Mutating a minibinder against holo-[acyl-carrier-protein] synthase

The target was holo-[acyl-carrier-protein] synthase: MNIGIDIVENKRLENSNIKFIEKILTKKEIEIMNKKVGRQKLEFLSGRFAAKEAIKKCLDINIDFNEIEILYDLNSKPTTFYKNYKFSISISHEKNYTVAVALLLK

The starting binder was an 85-residue miniprotein: NDDDEADLSGFSEADLAAYNAGVKAALKVLKQGVREQYGISEDDNEPFAENSSLYKMLKKQARKLAKEKVRLVMAGKSSFEKFNQ

Here is the predicted structure of the unmutated complex.
């Protein structure tokens, strides 16, 4: 089973500038994040960073973070867009850390 | 060691919180992976009963995964550090 996990300290991502954010998020994800307020923006960025790093570990290849797009459907289920891969992902927000796990499905 | 949870020396309260969150997240994803691979319906929880050998195996794997990642973060080898180089 190809599984990846990442843990990021939320504080590291506070006050990220736009150049940093554009390396992590797709344009569509940035539009979604910009509709959020306060701590929700930090949680969005931290969640996507950790989830995309977990996905990279599943595939064990060098991928730019903004080549991976994670969107939620109408039922709030995450969908990952990178080629034809399918993943099961889980993102958990703690006070100091954000944790993400990704499993490559067939 | 048979009990990976007993080997958490040096973890702060914040590290333990991250570890526990990682175990929970990994276990959730691992269960989903097994369901997909073997066609187990979401209503069928018997294969994942806490006394089952499958559950114990998945829990052990989840603990190992979370512990290893927290130790990397404690050592300053987080993914953020690599990304920002």
């Amino acid at each position: 089973m190809n599984i990846g996990i990442d843990i990021v300290e939320n504080k590291r991502l506070e006050n990220s500038n736009i150049k940093f954010i554009e390396k992590i998020l797709t344009k569509k994800e940035i539009e979604i994040m910009n509709k959020k307020v306060g701590r929700q923006k930090l949680e969005f960025l931290s969640g996507r960073f950790a989830a995309k790093e977990a996905i990279k570990k599943c595939l064990d290849i060098n991928i730019d973070f903004n080549e991976i797009e994670i969107l939620y459907d109408l039922n709030s289920k995450p969908t990952t867009f990178y080629k034809n891969y399918k993943f099961s992902i889980s993102i958990s927000h703690e006070k100091n850390y954000t944790v993400a796990v990704a499993l490559l499905l067939k | 060691n048979d009990d990976d949870e007993a080997d958490l020396s040096g973890f702060s309260e914040a590290d333990l919180a991250a570890y526990n969150a990682g175990v929970k997240a990994a276990l959730k994803v691992l269960k989903q992976g097994v369901r997909e691979q073997y066609g187990i319906s979401e209503d069928d929880n018997e294969p994942f009963a806490e006394n089952s050998s499958l559950y114990k195996m998945l829990k052990k794997q989840a603990r190992k995964l979370a512990k290893e990642k927290v130790r990397l973060v404690m050592a300053g080898k987080s993914s953020f550090e690599k990304f920002n180089q």

All structures and binding outcomes here were predicted by a model, and none was measured in the lab.

The first mutant was Y38->F + F83->L. The binder's Y38, in helix 2, had no steady contact with the target, while F83, in helix 4, sat against target residues F20, K23, I24, F49 and F65. The pair was predicted to destabilize the complex severely. The mutant could not be placed on the target with confidence. Leucine may fill that aromatic patch poorly, though Y38->F could share the blame. The starting design remained the incumbent, the best so far and the basis for the next mutant.

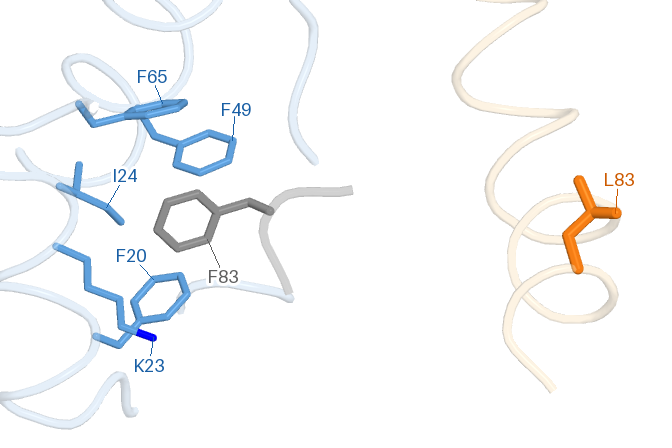
F83->L laid onto the earlier design's pose, with the old side chain in gray, the new one in orange and target residues F20, K23, I24, F49 and F65 in blue. These views use one predicted model apiece and draw its polar contacts as dashes; the text counts only contacts that most of the models share.

N84->L changed a helix 4 residue that only grazed the target's F20. This mutant was expected to be a stronger binder and became the incumbent. The leucine brushed the target's R12 and F20, and the binder's F80 gained contact with the target's V8. A nonpolar side chain at the edge of the patch may have helped helix 4 settle.

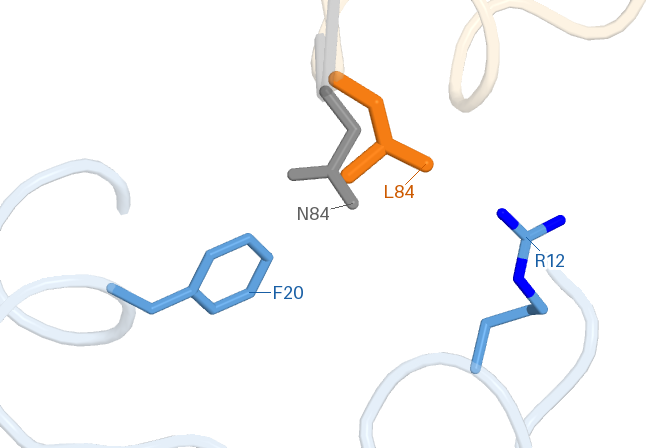
N84->L beside target residues R12 and F20.

In V73->M + L84->Y, the helix 3 valine had rested on the target's I7, and the leucine had lightly touched its R12 and F20. A much weaker binder was expected. M73 reached the target's I7 and Y97, and Y84 lay against its F20, but the binder's A25 lost the target's V101. The added bulk may have shifted helix 2, so local gains came at a cost elsewhere.

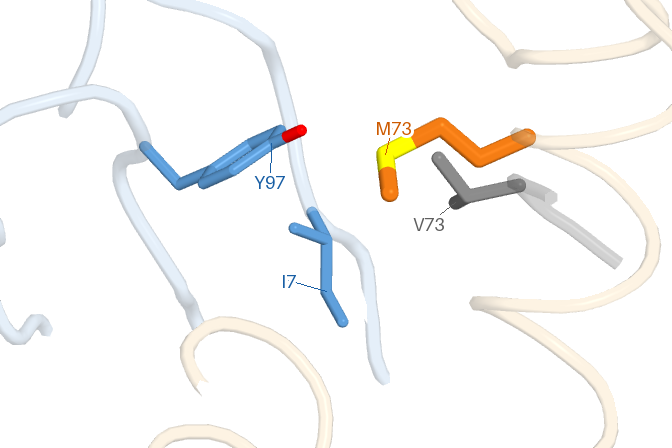
V73->M with target residues I7 and Y97.

L30->S + L65->S replaced a helix 2 leucine touching the target's M1 and I3 and a helix 3 leucine touching its I3 and I5. Predicted stability was about unchanged, and the incumbent stayed. S30 only skimmed the target's I3, and S65 its I5, which suggests that the leucines' packing contributed little on balance.

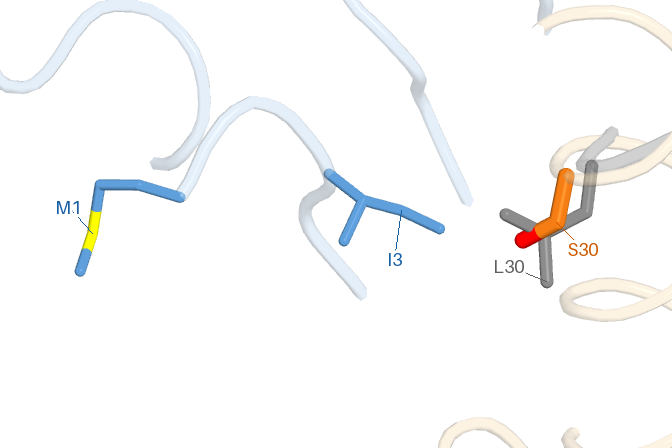
L30->S near target residues M1 and I3.

Next came S79->N + L84->W, both in helix 4. S79 had hydrogen-bonded to the target's D6 and leaned on its E53, while L84 grazed its R12 and F20. The mutations were predicted to destabilize the complex greatly, and no reliable binding arrangement emerged. Asparagine may not fit the serine's polar niche, or tryptophan may be too large for the edge of the patch.

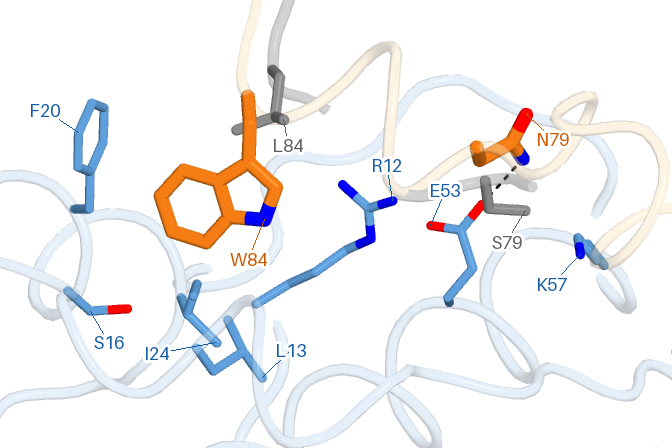
S79->N + L84->W among target residues including R12, F20, E53 and K57.

A14->G + Q61->H altered two peripheral positions: A14 in helix 2 had brushed the target's N96 and Y97, and Q61 in helix 3 its M1. The result was expected to be a weaker binder. G14 faintly touched the target's Y97, and H61 its I3. These contacts explain little, although glycine may have loosened the helix.

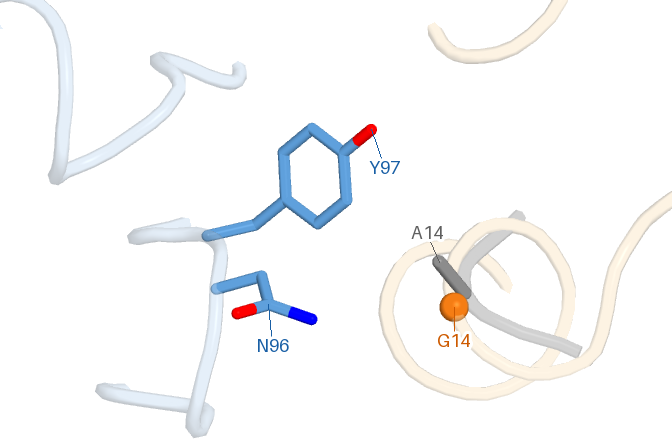
A14->G beside target residues N96 and Y97.

G22->A added a methyl group where helix 2 passed lightly over the target's I5, V99 and V101. It was predicted to destabilize the complex. The alanine met the target's V99, but the binder's A18 lost the target's I7. Glycine probably let the helix lie closer to the target's strands.

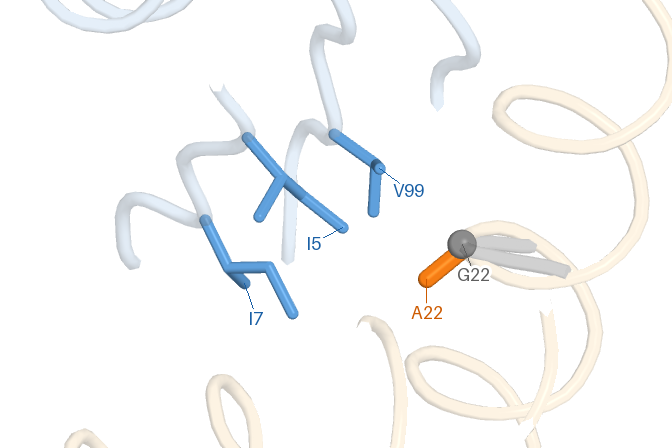
G22->A with target residues I5, I7 and V99.

A21->K + F83->I changed a helix 2 alanine touching the target's E94 and V99, along with the phenylalanine against its F20, I24, F49 and F65. The prediction was for a far weaker binder, whose position on the target was uncertain. Lysine might have crowded a close approach, and branched isoleucine is a poor copy of a flat ring, but the two effects could not be separated.

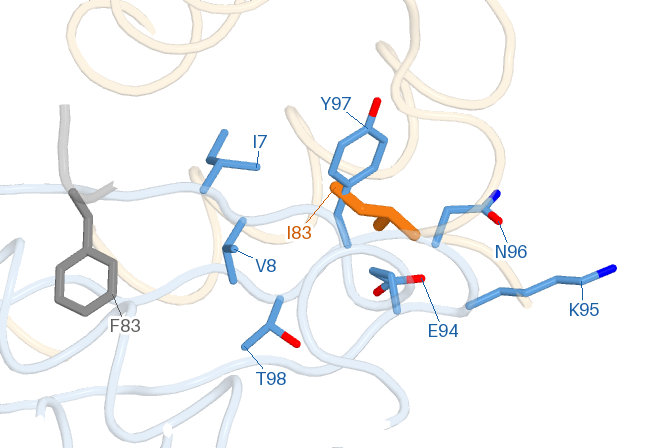
F83->I laid onto the earlier design's pose, with target residues including I7, V8, E94 and Y97.

K69->E + E81->D involved two charged sites. K69 in helix 3 had lain across the target's I5, D6 and I7, forming a salt bridge with D6 but sitting near the target's positive K57. E81 in helix 4 had paired with the target's R12. Together the mutations were predicted to stabilize the complex greatly, and both entered the incumbent. E69 kept the packing and formed a salt bridge with K57, despite now being near the like charge of D6, while D81 retained the bridge to R12. Pairing with K57 may be worth more than pairing with D6, though the shorter acid at 81 could also have helped.

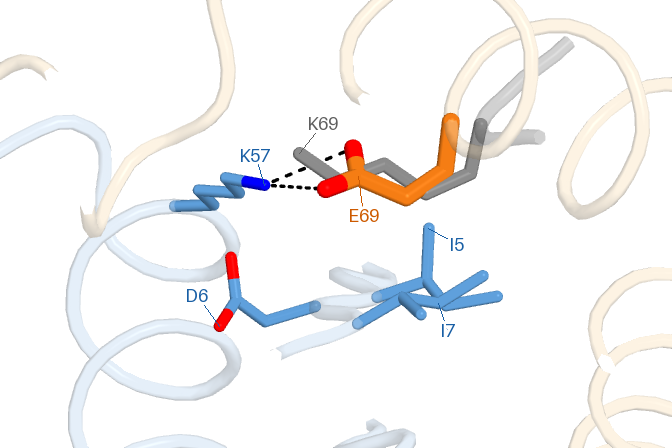
K69->E with target residues I5, D6, I7 and K57.

In A66->G + D81->L, the helix 3 alanine had just reached the target's I5, and the aspartate had bridged to its R12. This mutant was expected to bind much more weakly. G66 still grazed I5, but L81 only brushed R12, and the binder's S79 lost a hydrogen bond to the target's K57. Both the missing salt bridge and a more flexible helix are plausible causes.

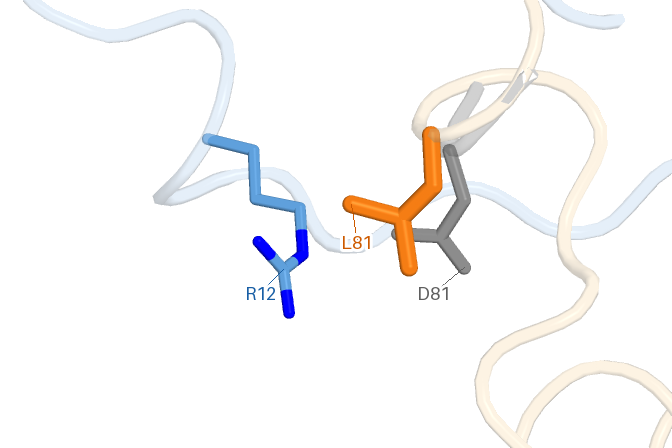
D81->L beside target residue R12.

E69->M, on its own, replaced the glutamate that lay on the target's I5, D6 and I7 and paired with its K57. Strong destabilization of the complex was predicted. Methionine kept the packing and added the target's V99, but the salt bridge was gone. The binder's S79 also lost its hydrogen bond to K57, and its V73 came off I7. Extra nonpolar contact apparently could not replace a negative charge here.

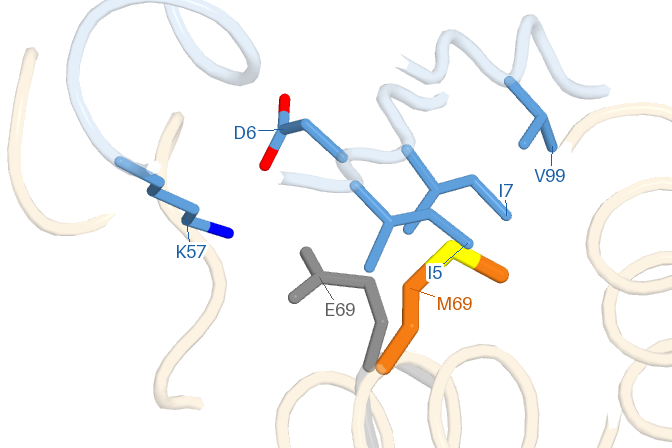
E69->M with target residues I5, D6, I7, K57 and V99.

A66->R put a long, charged side chain where alanine had made slight contact with the target's I5. The mutant was expected to be a far weaker binder. The model found no convincing placement for it, perhaps because arginine had too little room against this nonpolar strand surface.

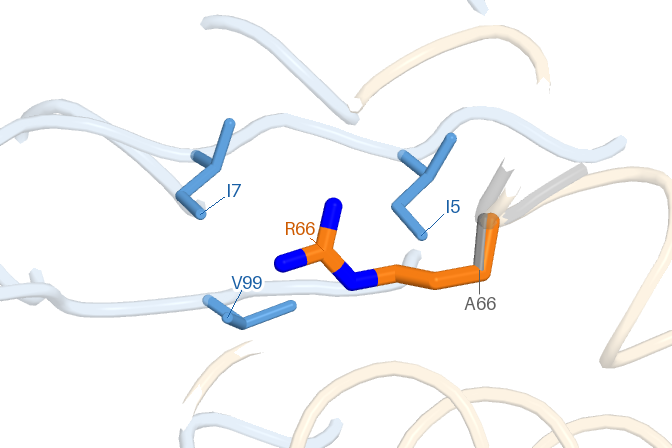
A66->R near target residues I5, I7 and V99.

D3->E + V73->A combined a binder helix 1 position that had no lasting target contact with the valine resting on the target's I7 and Y97. The pair was predicted to destabilize the complex. Neither new residue touched the target steadily, making the loss of the valine's packing the likelier cause.

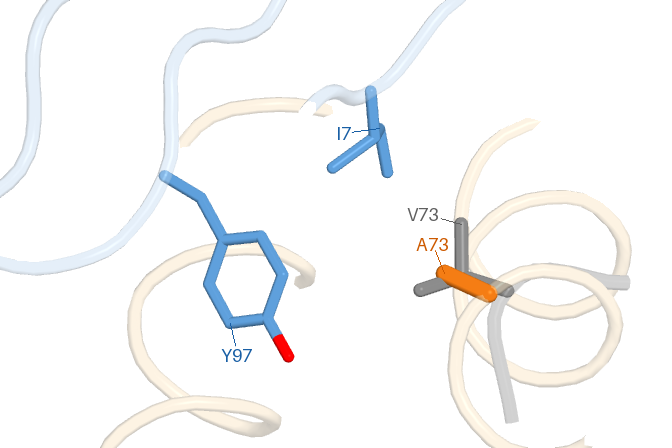
V73->A with target residues I7 and Y97.

L65->K + A66->D introduced neighboring charges in helix 3, where the leucine had covered the target's I3 and I5 and the alanine had grazed I5. Much weaker binding was expected. K65 still touched both isoleucines, and D66 pressed against I5. The binder's D15, V34 and V70 even gained contacts with the target's Y97, M1 and I7, respectively. The cost of holding charged groups against nonpolar side chains probably outweighed those gains.

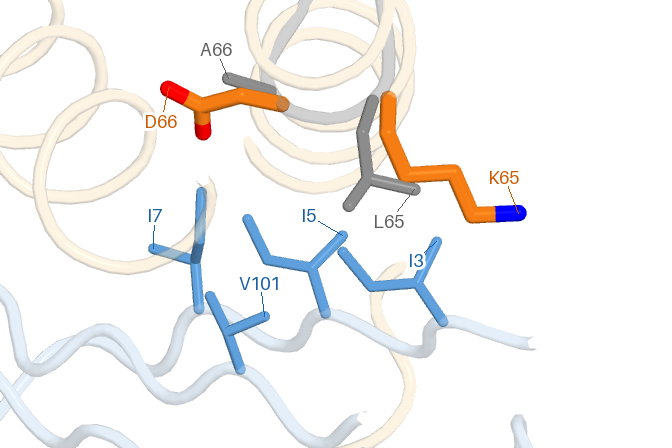
L65->K + A66->D over target residues I3, I5, I7 and V101.

L30->M + Q32->E changed helix 2 residues that had touched the target's I3 and S88, respectively. This mutant was predicted to stabilize the complex and took over as the incumbent. M30 reached the target's M1 as well as I3, E32 added a hydrogen bond to S88, and the binder's A14 settled against the target's Y97. Since serine had been tolerated at 30, the hydrogen bond may have mattered more, but neither mutation was tested alone.

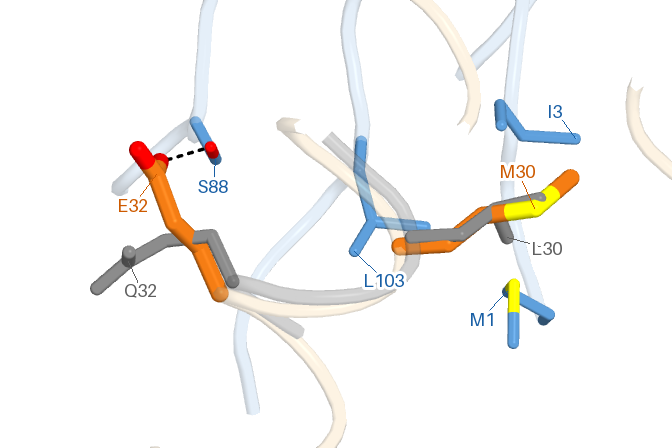
L30->M + Q32->E with target residues M1, I3, S88 and L103.

In A21->Y + V29->A, also in helix 2, the alanine had touched the target's E94 and V99, and the valine had nestled among its S88, I89, S90, V101 and L103. The complex was predicted to be far less stable. Y21 kept only E94, while A29 kept V101 and made a backbone hydrogen bond to S88. The binder's K28 and E69 gained contacts, but its A14 and V73 lost some. A hollow at 29, extra bulk at 21, or both may have shifted the binder.

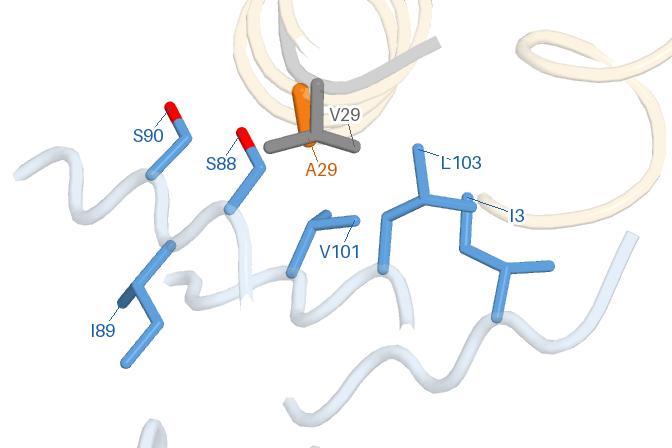
V29->A among target residues including S88, I89, S90, V101 and L103.

M30->L + F83->V changed the methionine on the target's M1 and I3 and the phenylalanine against its F20, K23, I24, F49 and F65. A weaker binder was expected. L30 kept only I3, and V83 only F65, so the vacated aromatic patch was the likely cause. The setback was milder than in the other mutants at 83, whose partner mutations or earlier backgrounds may have added to the harm.

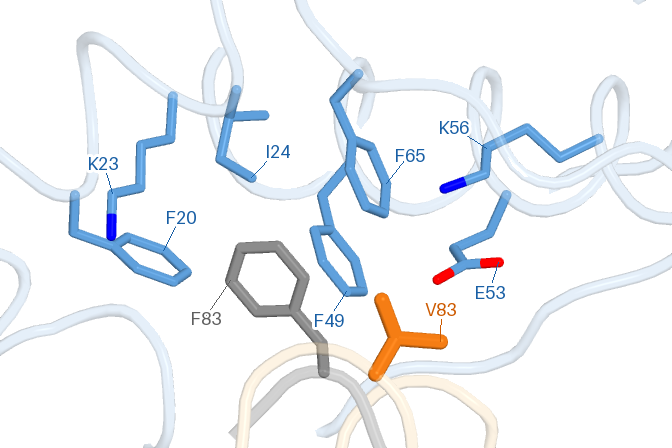
F83->V with target residues including F20, K23, I24, F49 and F65.

The best design overall carried L30->M + Q32->E + K69->E + E81->D + N84->L and was expected to be a much stronger binder than the start, with a confidently modelled interface.

Its sequence was: NDDDEADLSGFSEADLAAYNAGVKAALKVMKEGVREQYGISEDDNEPFAENSSLYKMLKKQARKLAKEEVRLVMAGKSSFDKFLQ

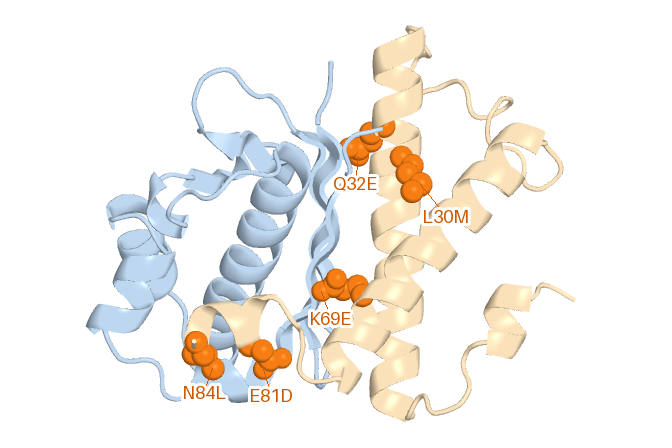
The whole final complex, with the target in pale blue, the binder in pale orange and the side chains that differ from the start as orange spheres.

The predictions favored a binder that laid helices 2 and 3 closely over the target's nonpolar strands. That meant small binder residues at 21, 22 and 66 (alanine, glycine and alanine), with valines at 29 and 73 reaching toward the target's V101 and I7. In helix 4, the binder's F80 and F83 covered the patch around the target's F20 and F49, with leucine at 84 along its edge, although F80 itself was never varied.

Among the binder's polar positions, the clearest preference was for glutamate at 69, next to the target's K57. The favored design also had serine at 79 hydrogen-bonding to the target's D6, E53 and K57, an acid at 81 facing its R12, and glutamate at 32 meeting its S88, introduced together with methionine at 30. The predictions argued against extra bulk where the helices lay close, charges at 65 and 66, smaller side chains at 29, 73 and 83, and large rings at 84, though much of that evidence came from paired mutations. Added contacts did not make up for crowding the interface or giving up a well-placed charge.